# A nanobody against a pyridoxamine 5'-phosphate oxidase family protein

The target was a pyridoxamine 5'-phosphate oxidase family protein from Methanonatronarchaeia.

Target sequence: MARLTDELMEFMENNPAELATADKDGVPHVAPKGSVVVVDEDTIAYAEMYPEGRSAQNVRETGKAAVSIVDYPNQKAYMIRGDAELKDEGDSYKKIVEVIEQLPVDLPTPKYAGIIRIKEVINHSVGPEAGEKI

Starting nanobody, numbered sequentially: EVQLVESGGGLVQAGGSLRLSCAASGFKRIIFLTTWYRQAPGKEREWVAAIFYDGAIYYADSVKGRFTISRDNSKNTVYLQMNSLKPEDTAVYYCNVYVLGVSGSISNYWGQGTQVTVSS

Folding the sequences together gives this model.
């Protein structure tokens, strides 16, 4: 089972993430995610604010997602892929809600957390490590 | 270096309009939430409007139907269109952004503010 390393967690902390999903016909969708958090070494989560949106529908249909994290100036990148689901309960959902509730504005809680159980991590950086699995 | 630069404030007669801008630069992660706050003389700073990175928008009841928040990602700029202005909208307006870390931590950044004055 693929695991997040401390180095990868630090990389994720400092760089933007894009969420990739696809429907049952393989039509892809990519959206930026500003809410990716690490739940533990084999699980990441994000706030799903649009339960009727394309990413949410795709996760319901196919149960798959990937996240790309890129540091363009340093030409480093990683892909994290796995099984995905939307949950409105459980520890990963509670972590997302706890993070959002730290915001000082009176905003609604997210309907769901998107939860990705990691199956594969690939180095997409420019250089000799390109394509290496972690 | 992270910067937030507000602009667009000024003096306007009641019933008039202004558009505020908040230009962001130097951020490495996606800005999770951009908000506009305002502070009138002798009052607490209050929340006015918010836009999440995914486009979800929320307004305080006092400005609903009169103010519109929007974003231009190509310029990394958030706008506040203020219509049907009233003297009680007179305040310093602040841009404020939140960035979430993967550990669940929150970083918060403020602009310097721009004065809006609505005369009767």

Every structure and binding effect here was predicted by computer rather than measured.

## CDR1

Let's begin with the nanobody mutation Lys28Leu, which was predicted to be neutral and was not kept. Both lysine and leucine only grazed the target's Asn14, Asn15 and Pro16, so the positive charge probably contributed little.

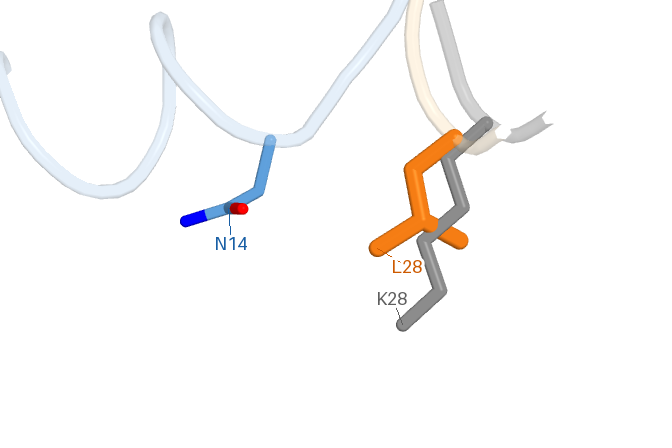
Lys28Leu near the target's Asn14, with the old side chain gray, the new one orange and target residues blue. Here and below, any dashes link polar atoms that lie close in one sampled model; some don't hold up in repeat predictions, and the text doesn't count them.

Lys28Thr, at the same position, was predicted to be strongly deleterious, and the complex could not be modelled reliably. Lysine's faint contacts don't explain this. Perhaps threonine, which branches closer to the backbone than lysine or leucine, disturbed the loop.

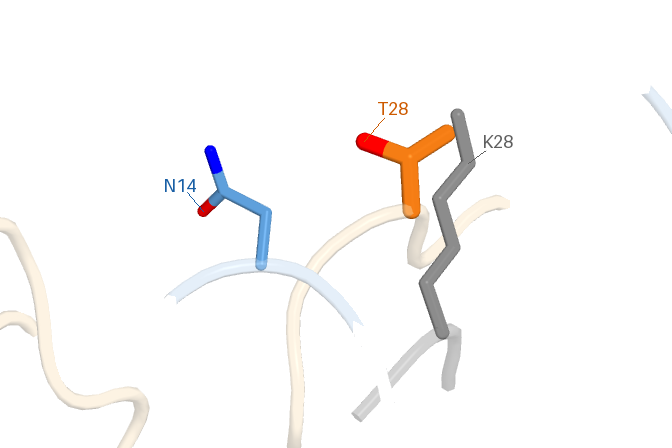
Lys28Thr near the target's Asn14.

## CDR3 and CDR1 along the target's helices

Gly101Ile with Val102Tyr gave a far poorer predicted binder, with no dependable placement on the target. Gly101 had brushed the target's Glu13, Val36 and Val37. Val102 had packed against Met12, Glu13 and Val38, hydrogen bonding through its backbone to Glu13 and the Val38 backbone. Added bulk at either position may have disrupted that close approach.

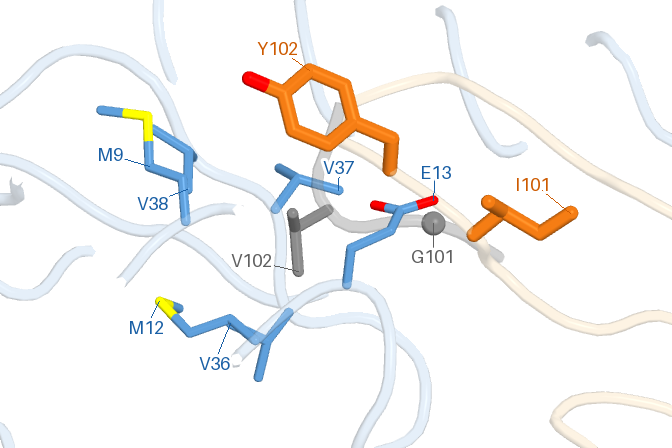
Gly101Ile and Val102Tyr overlaid on the earlier pose, near target Met12, Glu13 and Val36 to Val38.

The next variant combined Arg29His and Val102Arg, and was predicted to be highly deleterious. Its binding mode was uncertain. Arg29 had hydrogen bonded to the target's Met12 backbone and lain against Glu13 and Asn14. Histidine may lack that reach, or arginine may fit valine's site badly, but the pair can't tell us which.

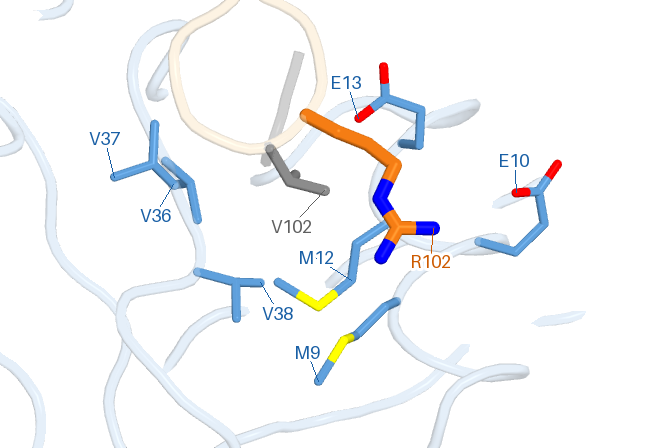
Val102Arg overlaid on the earlier pose, near target Met12, Glu13 and Val38.

Tyr98Ser made a poorer predicted binder. The tyrosine ring had rested on the target's Leu103 and Pro104, and little serine plausibly covered too little of that nonpolar surface. Without a trustworthy model of the variant, that remained an inference.

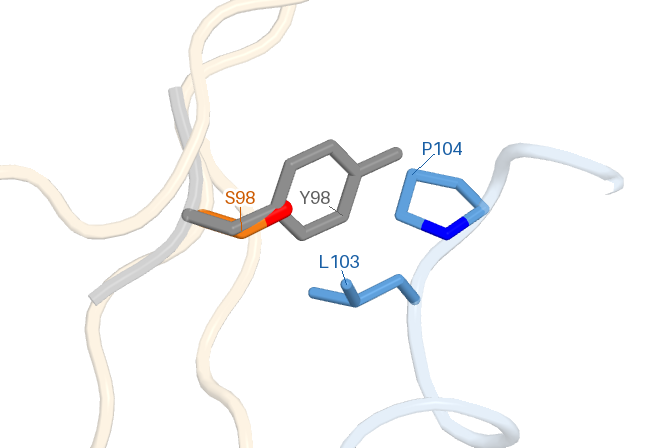
Tyr98Ser beside the target's Leu103 and Pro104.

What about Val102Tyr with Ile106His? This pair was predicted to be severely deleterious and yielded no convincing complex. Besides replacing the snug valine, it put a polar ring where isoleucine had packed against the target's Gln102 and Leu103. Every variant that enlarged the nanobody's Val102 fared badly, though each carried a second mutation.

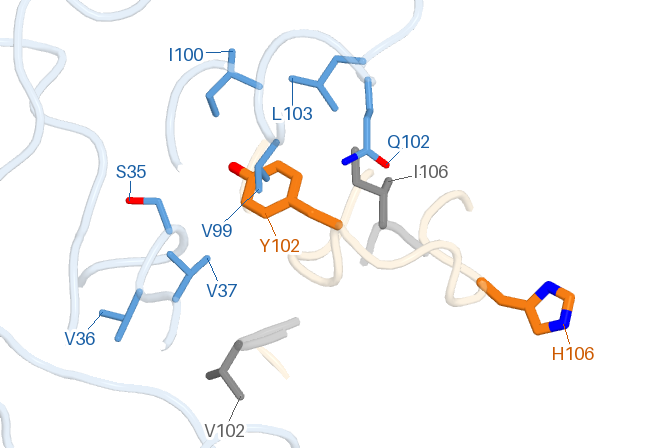
Val102Tyr and Ile106His overlaid on the earlier pose, with target residues including Val37, Gln102 and Leu103.

Gly104Trp was a much poorer predicted binder, again without a credible pose. Glycine had made only glancing contact with the target's Val37, Val99 and Gln102. Tryptophan may have been too large, or the loop may have needed glycine's flexibility.

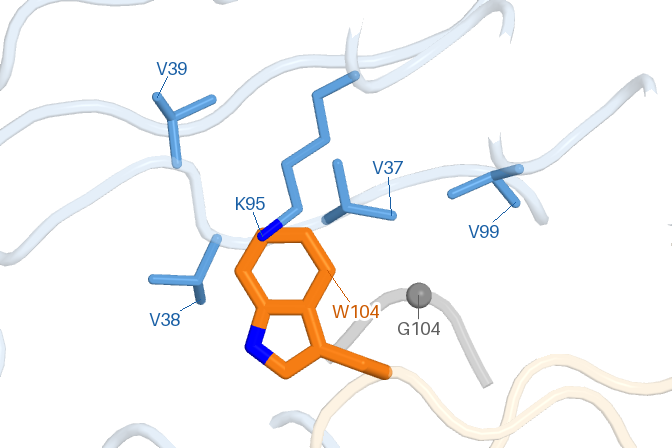
Gly104Trp overlaid on the earlier pose, near target Val37, Lys95 and Val99.

Back in CDR1, Arg29Tyr alone was predicted to be strongly deleterious, leaving the binding mode unresolved. A stiff, neutral ring probably could not stand in for a flexible, positive side chain that reached the target's Met12 backbone beside acidic Glu13. The starting nanobody was still the best design so far.

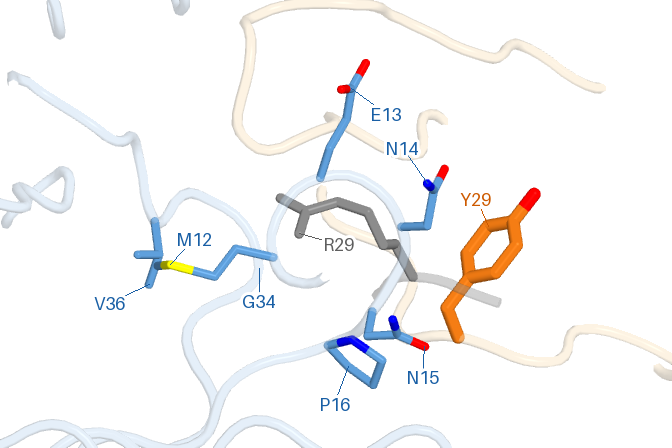
Arg29Tyr among the target's Met12, Glu13, Asn14 and Pro16.

## CDR2 and the patch around target Leu103

Asp54Glu together with Tyr98Asn was predicted to be beneficial, and this became the best design so far. Aspartate had sat against the target's Met49 and Tyr50, with a backbone hydrogen bond to Tyr50. The longer glutamate packed on Pro32, Lys33 and Met49, formed a salt bridge with Lys33 and hydrogen bonded to the Gly34 backbone.

Asn98 kept tyrosine's contact with target Leu103 but not Pro104, while the nanobody's Thr35, Tyr37 and Phe52 gained packing on Val105, Pro104 and Leu103, respectively. The salt bridge is an appealing explanation, but neither mutation was tested alone. We did learn that position 98 could do without a ring in this combination.

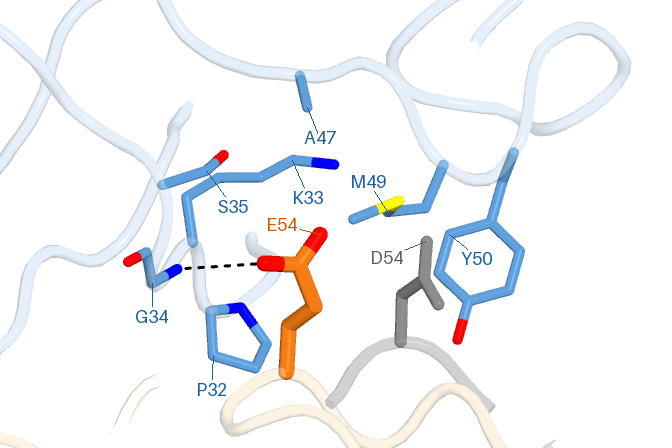
Asp54Glu with target residues including Lys33, Gly34, Met49 and Tyr50.

Adding Ala56Val produced a better predicted binder, and it was carried forward. Alanine had offered a backbone hydrogen bond to the target's Tyr50. Valine retained it and also packed against Met49 and Tyr50, so its extra methyl groups likely helped by covering those hydrophobic side chains. Nearby, the nanobody's Phe32 gained contact with target Met49, and its Leu33 and Trp47 with Leu107.

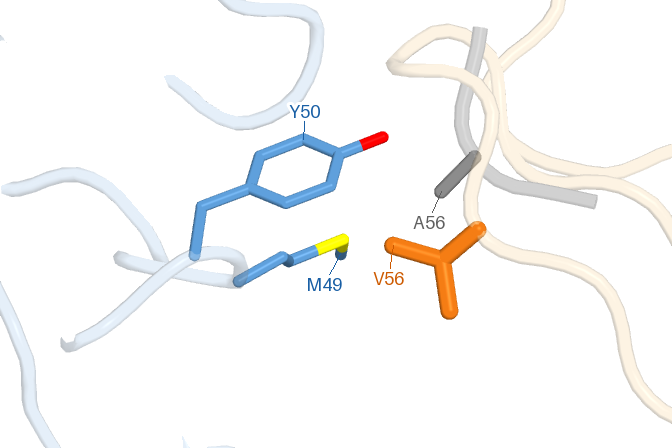
Ala56Val beside the target's Met49 and Tyr50.

Then came Gly55His with Asn98Leu, predicted to be deleterious and so left behind. His55 made a backbone hydrogen bond to the target's Tyr50, which glycine had only skimmed, and Leu98 packed on Leu103 as asparagine had. Farther away, the nanobody's Arg29 traded a salt bridge with Glu13 for hydrogen bonds to the target backbone, and its Phe32 lost Met49 and Val99. Those shifts don't settle the cause, since the local contacts looked no worse.

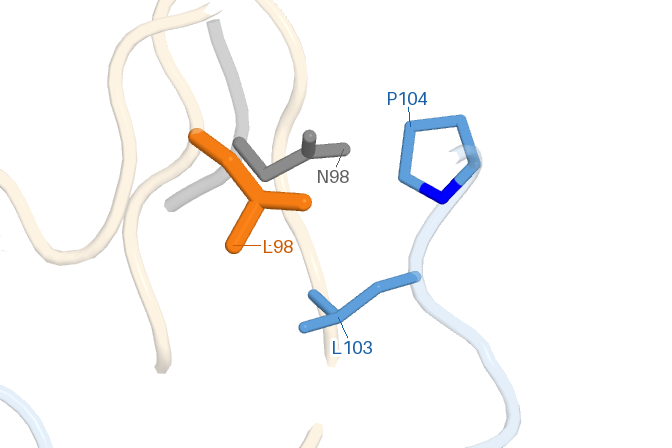
Asn98Leu beside the target's Leu103 and Pro104.

## CDR3 and CDR1 around target Ser35

Leu100Tyr was predicted to be highly deleterious, and no reliable complex emerged. Leucine had nestled against the target's Ser35, Val37 and Val99, where there was probably too little room for tyrosine.

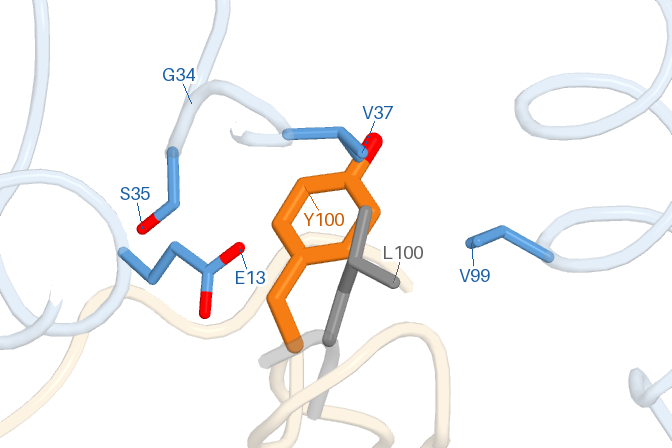
Leu100Tyr near the target's Ser35, Val37 and Val99.

Ile30His with Leu100Val was a better predicted binder and took over as the best design so far. Isoleucine had packed on the target's Pro16 and Gly34. Histidine lay against Pro16, Pro32 and Lys33 and hydrogen bonded to Glu18 and the Ala17 backbone, polar partners that isoleucine's side chain cannot satisfy. Val100 held on to Ser35 and Val99 but gave up Val37.

The nanobody's Lys28 also gained a hydrogen bond to target Asn14. Its Arg29 swapped the Glu13 salt bridge for a bond to the Met12 backbone, and its Phe32 lost Met49 and Val99. Similar losses had accompanied a poorer variant, so they were evidently not decisive. Histidine's new bonds may explain the gain, but its effect was not separated from valine's.

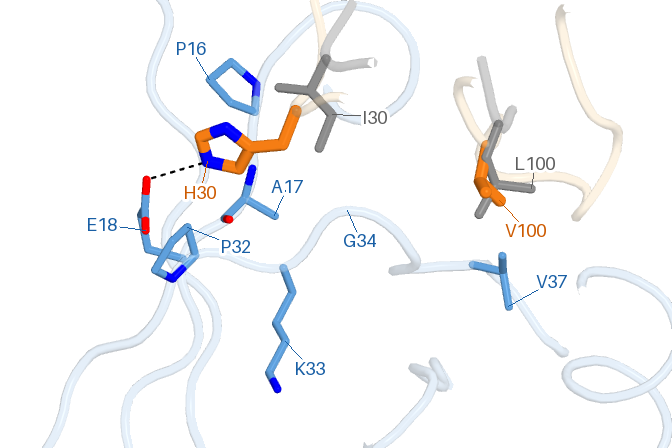
Ile30His and Leu100Val with target residues including Pro16, Ala17, Glu18 and Val37.

The pair Ile106Val and Asn108His was predicted to be neutral, and was not adopted. Val106 preserved isoleucine's packing and backbone hydrogen bond with the target's Gln102 and added contact with Val99. His108, like asparagine, stayed at the fringe near Pro104. With the main contacts conserved, there was perhaps little to gain or lose.

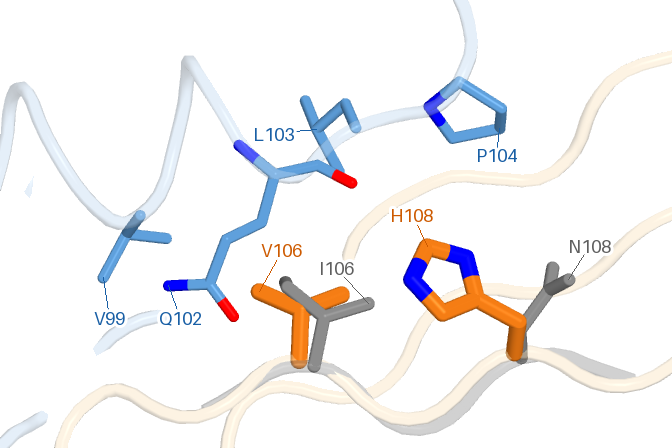
Ile106Val and Asn108His near the target's Val99, Gln102, Leu103 and Pro104.

Val100Ala was also predicted to be neutral, so valine stayed. Alanine only brushed the target's Ser35 and Val99, where valine had packed, and the Gly34 next door. The nanobody's Phe32 and Ile106 picked up contact with Val99, possibly compensating. Position 100 seemed to tolerate shrinking much better than growing.

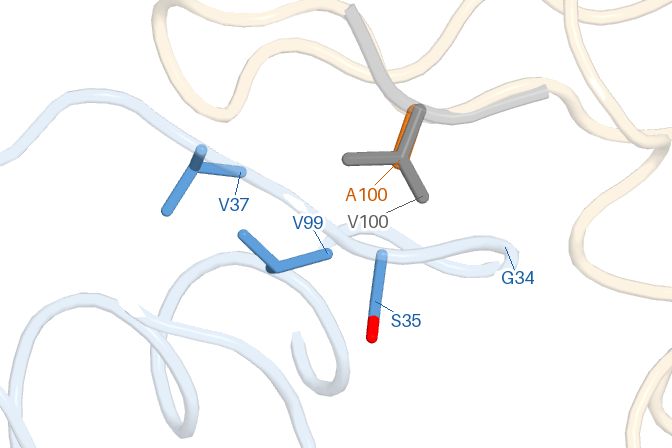
Val100Ala near the target's Gly34, Ser35, Val37 and Val99.

## The whole interface

The best design overall carried Ile30His, Asp54Glu, Ala56Val, Tyr98Asn and Leu100Val. It was a far better predicted binder than the starting nanobody, with a confidently modelled interface.

Final nanobody: EVQLVESGGGLVQAGGSLRLSCAASGFKRHIFLTTWYRQAPGKEREWVAAIFYEGVIYYADSVKGRFTISRDNSKNTVYLQMNSLKPEDTAVYYCNVNVVGVSGSISNYWGQGTQVTVSS

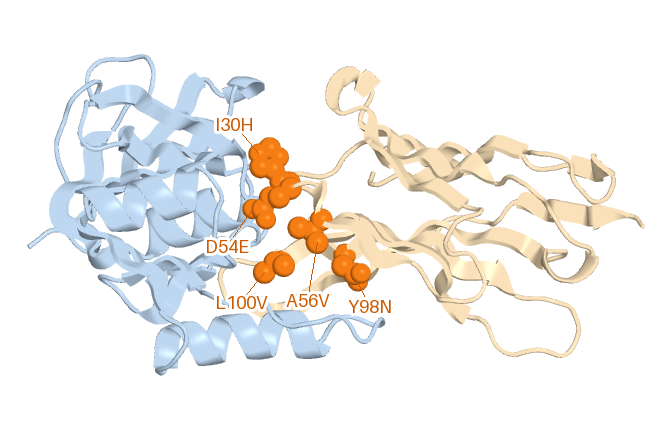
The final complex, with the target pale blue, the nanobody pale orange and the mutated side chains as orange spheres.

So what does this target want? The predictions favored a hydrophobic core, with the nanobody's Phe32, Leu33, Tyr37, Trp47, Phe52 and Tyr58 covering the target's stretch from Ile100 to Pro108, although those residues were never varied. The clearest single gain was a compact hydrophobic side chain at nanobody position 56, against target Met49 and Tyr50.

Around that core, they favored well-matched polar groups: Arg29 reaching the target's Met12 backbone, His30 facing Ala17 and Glu18, and Glu54 meeting Lys33. The last two were each introduced with a partner mutation, as was Asn98, which lay against target Leu103 and Pro104.

In CDR3, the predictions favored modest size: valine or alanine at 100, glycine at 104, and, on less direct evidence, glycine at 101 and valine at 102, whose backbone paired with that of target Val38. They argued against bulky side chains at those positions, and against threonine at 28, tyrosine at 29 and serine at 98.